Nanobody design against a LytTR family regulator

A binder to a beta sheet must cover exposed hydrophobic side chains while providing for the polar groups among them, which lose their water on burial. The site on this target, a LytTR family transcriptional regulator from Bacteroidota, posed that problem: its strands and neighbouring loops mixed aromatic, aliphatic and charged residues. All structures and binding effects below came from a prediction model and its assessment of the interface, not from measurement.

Target sequence: MPQSIVLHTISETHIVRVQDIIYCKGDGPYTFFNLVNGKHLLVSKPLKHYEEILAAPWFLRTHQSYLVNKNYVEKIARSEYLVLKNNEEIPVSSRRKNYILNALAAL

Starting nanobody: QVQLQESGGGLVQAGGSLRLSCKASGIFLSSNAVTWYRQAPGKERELVALIFSSGWINTVDSVKGRFTISRDNVQNTVYLEMNNLKPEDTAVYYCNALDSSSRRAYWGQGTQVTVSS

Co-folded model of the target and the binder:
């Protein structure tokens, strides 16, 4: 059963299914959401807030600024970045490499 | 007294180019998230391009490769360079700044872009 979250953007409030979130990118007090179907949302809450909601094992904090839905990961390149199914590249911080490799192996 | 002023819109033929400007006063765009939105008649306002204070940028898939967002910190201005314009790009374009300290959103009045075939 899919879970949904409420995202209060600057223009409107969205009810978003968790399965439709590809990744989140944080910048200070803000979080950018990359969704399926080319949709992008910006909210004024920090990435840490969403890391507490969008938790393991489904979402991986690959970097201080990235939270990634593992269902959209295509591959990990040289243990330095993820390539997503939409061909975007997401960094993996050096101290998180083994955690990310183990989490992806459990798929 | 935060003010955002868009400019650079107009009528252009398909395949043409425009550069939109969003000049700010009362707020430093370099310290905030700045977004271009657009709204066509009868449609919802949609995010087009984003620049974070860090310089990280994103553009929506429908304009990727055609539109480029940039920031000039000296002029306190954010730009949207629009190339290879298509009739479906016709909309009012709005600049938005999210103030990192107050978390308030500030909007400009918008600038019309009309792309004729």

Numbering runs sequentially along each chain, with no antibody scheme, and residues belong to the nanobody unless marked as the target's. Each trial was compared with the parent, the best design up to that point.

Trial 1. N32L+S100N changed a CDR1 residue that grazed target Y30 and a CDR3 residue that lay against the same tyrosine and hydrogen-bonded to it through the backbone. The calculation was indifferent, and the parent stayed. L32 found no lasting partner, while N100 added contact with target P29 and kept the backbone bond, which needs no particular side chain.

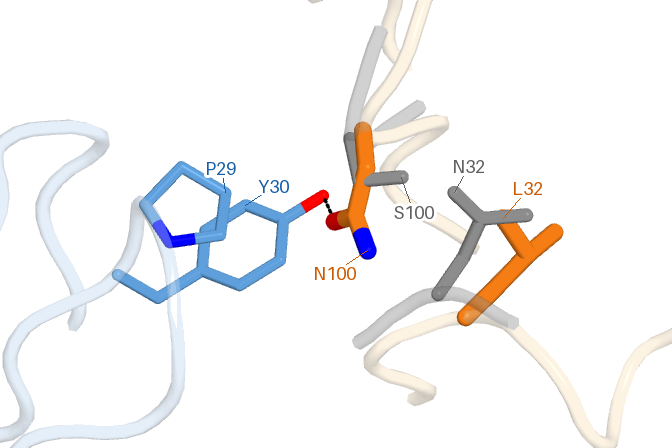
N32L+S100N near target P29 and Y30, with old side chains gray, new ones orange and target residues blue. Only one of the repeated predictions is pictured each time, with dashes for its possible hydrogen bonds; the text counts only contacts that most of the models share.

Trial 2. N32D+S54A altered two marginal contacts, N32 with target Y30 and CDR2's S54 with target D27. The variant underperformed in silico and was dropped. Neither new residue engaged the target. R103 reached target P29, but F52 and S100 lost interactions with target Y30, and L50 left target L42, so the cost may have been indirect.

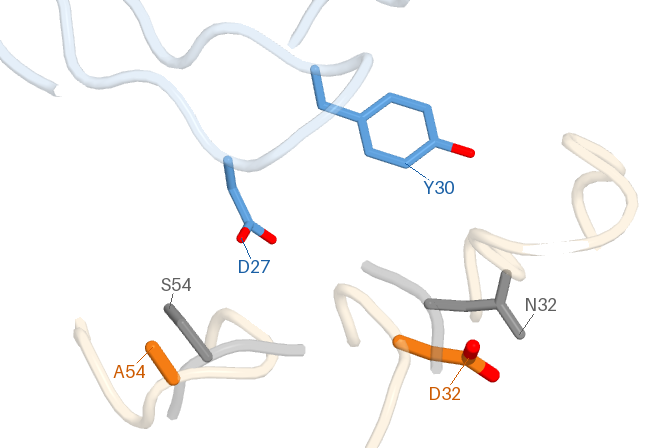
N32D+S54A near target D27 and Y30.

Trial 3. F52R+N58W acted on CDR2, where F52 rested against target D27, Y30, F32 and L42, and N58 touched target F32 and hydrogen-bonded to target H40. The pair was strongly disfavored by the calculation. No reliable binding arrangement emerged. Burying a charge among hydrophobic groups, or forcing an indole into an amide's space, could each explain this.

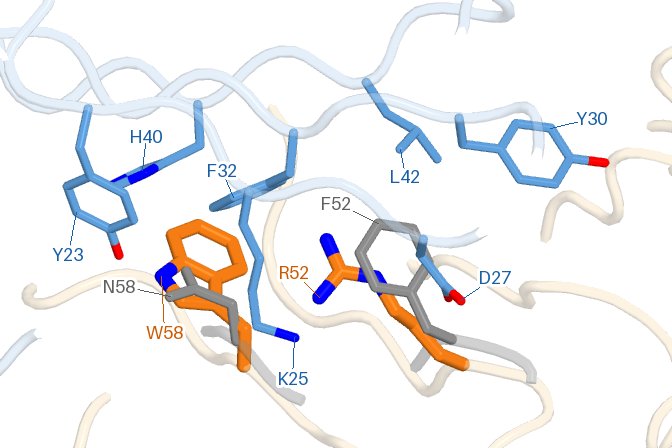
F52R+N58W with target D27, Y30, F32, H40 and L42.

Trial 4. W56H+L98V shrank two side chains. W56 in CDR2 covered target K25 and F32 and hydrogen-bonded to target Y66; L98 in CDR3 touched target I10, Y30 and L42, with a backbone bond to that tyrosine. The result was far inferior by the score. The model could not place it with confidence, perhaps because the smaller residues left too much surface uncovered.

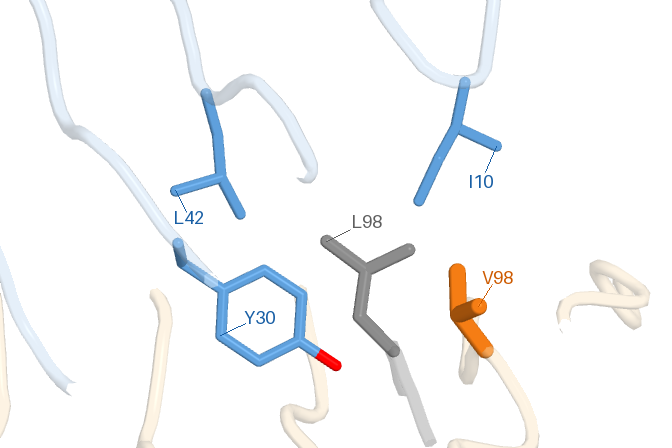
L98V with target I10, Y30 and L42.

Trial 5. N58S+S101A shortened the residue facing target F32 and H40 and replaced a CDR3 serine that had no regular partner. This was predicted to stabilize the complex, and it became the parent. S58 kept both the packing and the hydrogen bond, while A101 made no lasting contact. A compact hydroxyl may have fitted more easily than an amide, though neither change was tested alone.

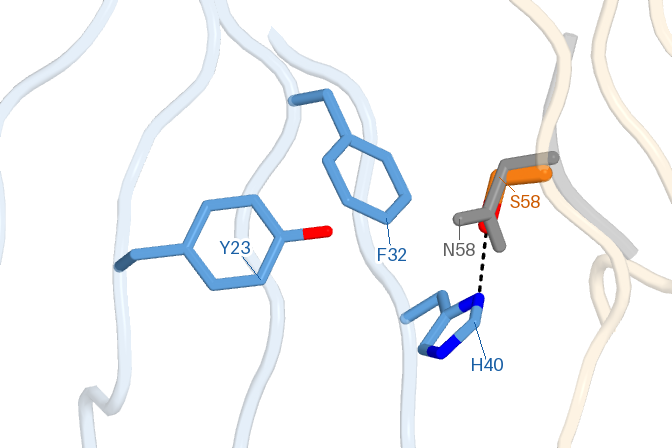
N58S with target Y23, F32 and H40.

Trial 6. In L50K+S53Y, both in CDR2, the leucine had lain on target F32 and L42, and the serine had hydrogen-bonded to target D27. The changes were expected to hurt badly. No dependable pose was found. Lysine would pay to lose its water on a hydrophobic patch, and tyrosine may have been too large for the serine's place.

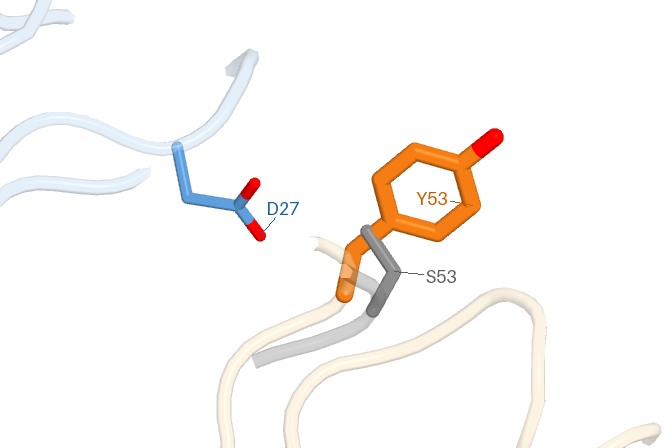
S53Y laid onto the parent's pose beside target D27.

Trial 7. F52L+L98E removed the ring lying on target D27, F32 and L42 and the leucine touching target I10, Y30 and L42. The calculation disfavored this heavily and gave no trustworthy placement. Hydrophobic cover was reduced at two positions at once, a plausible cause.

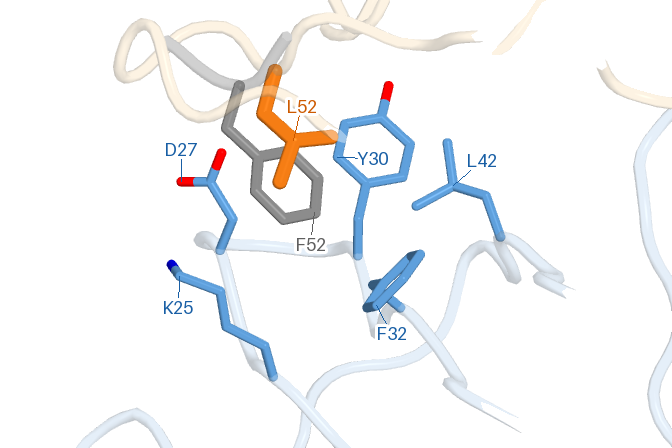
F52L with target D27, Y30, F32 and L42.

Trial 8. N32D+L98R changed an asparagine that now had no steady contact and the leucine against target I10, Y30 and L42. The variant outperformed the parent in silico and replaced it. D32 packed against and hydrogen-bonded to target Y30. R98 stayed on that ring and bonded to target S44, apparently putting both its long stem and its polar tip to use. Framework L47 gained target H40 and L41, while S100 lost its backbone bond. N32D had made no such contacts in trial 2, so its role probably depended on its neighbours.

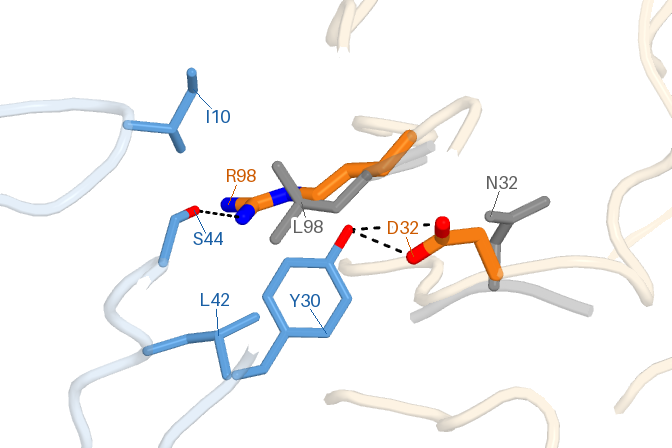
N32D+L98R with target I10, Y30, L42 and S44.

Trial 9. A33V+S100H enlarged a CDR1 alanine resting on target Y30 and a serine that no longer held the target. The pair was superior by the score and was carried forward. V33 reached target L42 as well as Y30, whereas H100 found no stable contact. Better hydrophobic filling by valine was the likelier cause, although it was not isolated.

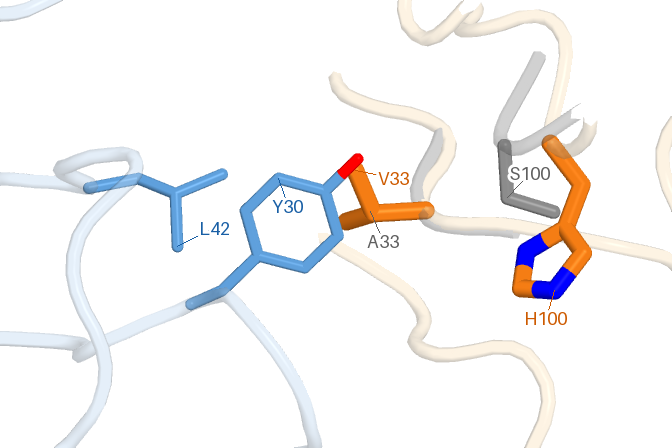
A33V+S100H near target Y30 and L42.

Trial 10. L50I+R98N replaced the leucine on target F32 and the arginine spanning target Y30 and S44. The changes were predicted to destabilize the complex, so the parent stood. I50 touched target F32 and L42, but N98, presumably too short, lost the bond to target S44. D32 also let go of target Y30, and these polar losses may have outweighed the added packing.

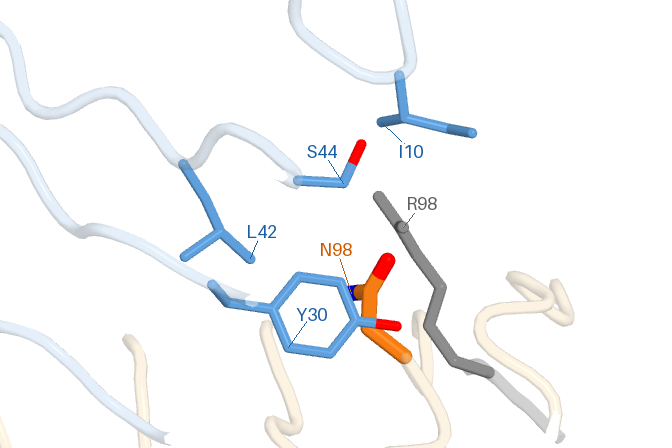
R98N with target I10, Y30, L42 and S44.

Trial 11. S53N+S58G changed a serine that by now only brushed target D27 and the serine engaging target F32 and H40. The variant underperformed by a wide margin in silico. N53 remained marginal, and G58 scarcely reached target F32 and lost the hydrogen bond. Framework Y37 and R45 also left target S11. Removal of the hydroxyl at 58 was the most direct explanation.

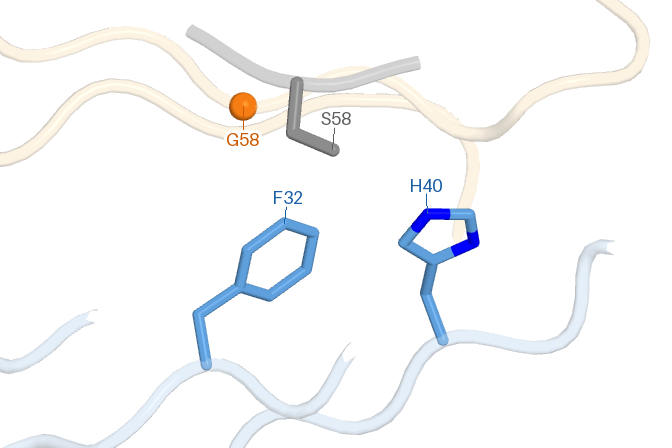
S58G with target F32 and H40.

Trial 12. S30D+R98E placed acids at a CDR1 position without steady contacts and at the arginine touching target Y30 and S44. The calculation disfavored the pair. D30 stayed free and E98 kept both of arginine's interactions, so the local contacts did not explain the result. Farther off, framework contacts with target S11 and H40 were lost.

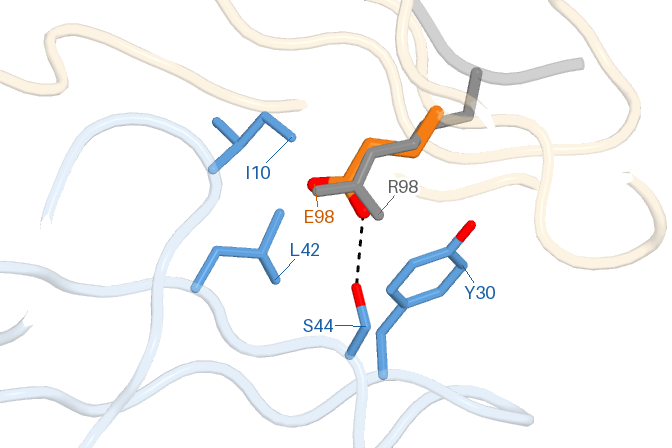
R98E with target I10, Y30, L42 and S44.

Trial 13. D32L+S58D replaced the hydrogen-bond partners of target Y30 and H40, respectively. A large destabilization of the complex was predicted, with no credible pose. Leucine at 32 had been tolerated in trial 1, but it now displaced a bonded residue. A carboxylate against target F32 may also have been costly.

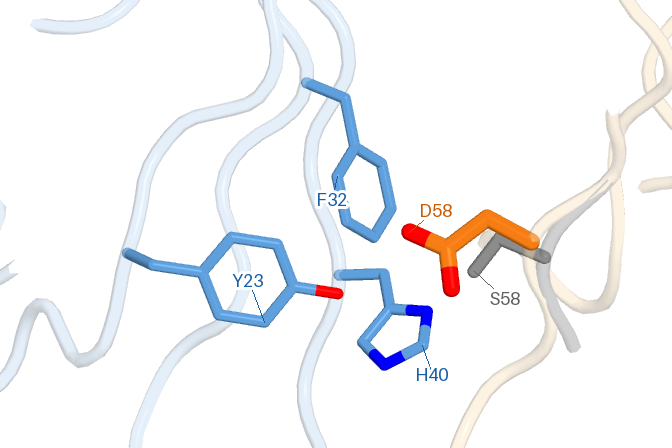
S58D laid onto the parent's pose near target Y23, F32 and H40.

Trial 14. S58T+A105G added a methyl group to the serine at target F32 and H40 and removed the one by which CDR3's A105 touched target I10. The design was greatly inferior by the score. T58 still met target F32 but lost the hydrogen bond, perhaps because branching turned its hydroxyl away. G105 lost its hold on the target, so either change could have been responsible.

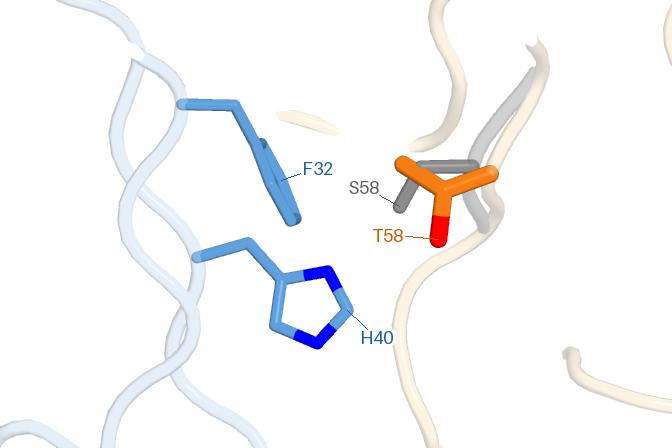
S58T with target F32 and H40.

Trial 15. S58I+R98L substituted hydrocarbon for the side chains bonded to target H40 and S44. This was expected to hurt considerably. The nanobody shifted: I58 touched target F32 and L98 regained target I10 and L42, but both bonds vanished, as did D32's grip on target Y30. Hydrophobic contact apparently could not replace these polar anchors.

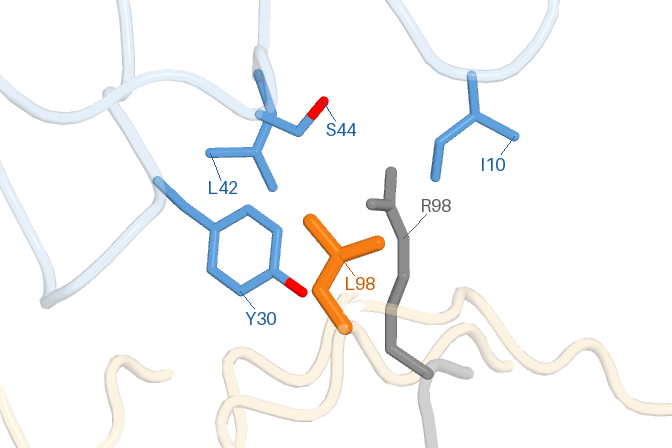
R98L with target I10, Y30, L42 and S44.

Trial 16. T35N+S58A changed a CDR1 threonine at the fringe of target L42 and removed the hydroxyl bonded to target H40. The calculation weighed heavily against the variant and left its placement uncertain. Alanine could not supply that bond, which fitted the other results at 58, though T35N may have contributed.

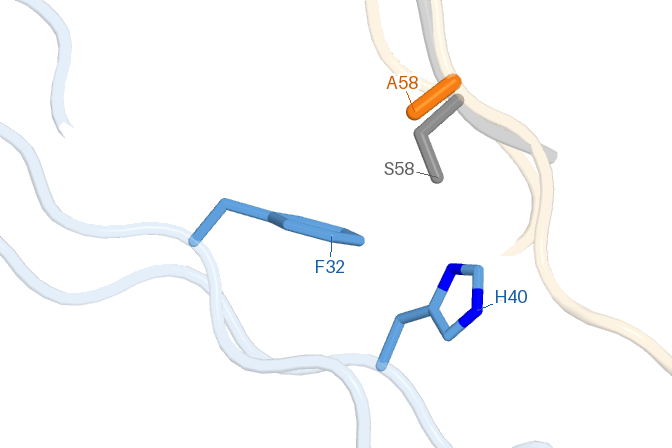
S58A laid onto the parent's pose near target F32 and H40.

The best design came from trial 9 and carried N32D+A33V+N58S+L98R+S100H+S101A. It was far superior to the start by the score, with a confidently predicted interface.

Final nanobody: QVQLQESGGGLVQAGGSLRLSCKASGIFLSSDVVTWYRQAPGKERELVALIFSSGWISTVDSVKGRFTISRDNVQNTVYLEMNNLKPEDTAVYYCNARDHASRRAYWGQGTQVTVSS

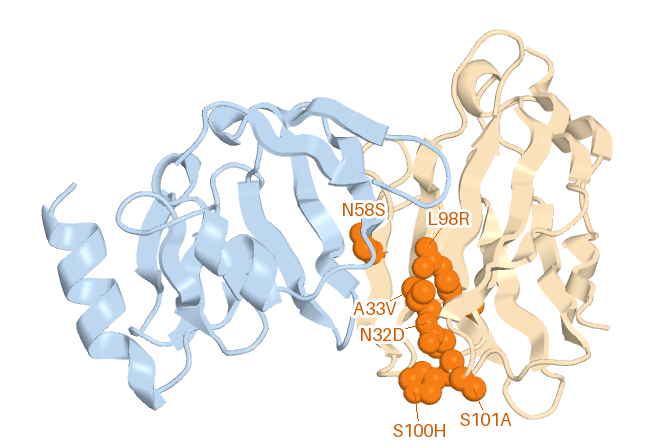
The final complex, with the target pale blue, the nanobody pale orange and side chains differing from the start as orange spheres.

For this target, the predictions favored hydrophobic cover secured by well-placed hydrogen bonds. V33, L50 and the aromatic F52 and W56 covered target Y30, F32 and L42, while Y37, N96, A105 and W107 surrounded target I10. The preferred polar partners were aspartate at 32 for target Y30, the small unbranched serine at 58 for target H40, and the long arginine at 98 for target S44. In the final model, S54 and W56 also bonded to target D27 and Y66.

The predictions disfavored designs with charges at 50 or 52, smaller side chains at 52 or 56, or anything tried in place of S58 or R98. Because every trial paired two changes, these preferences remain inferences about the individual positions.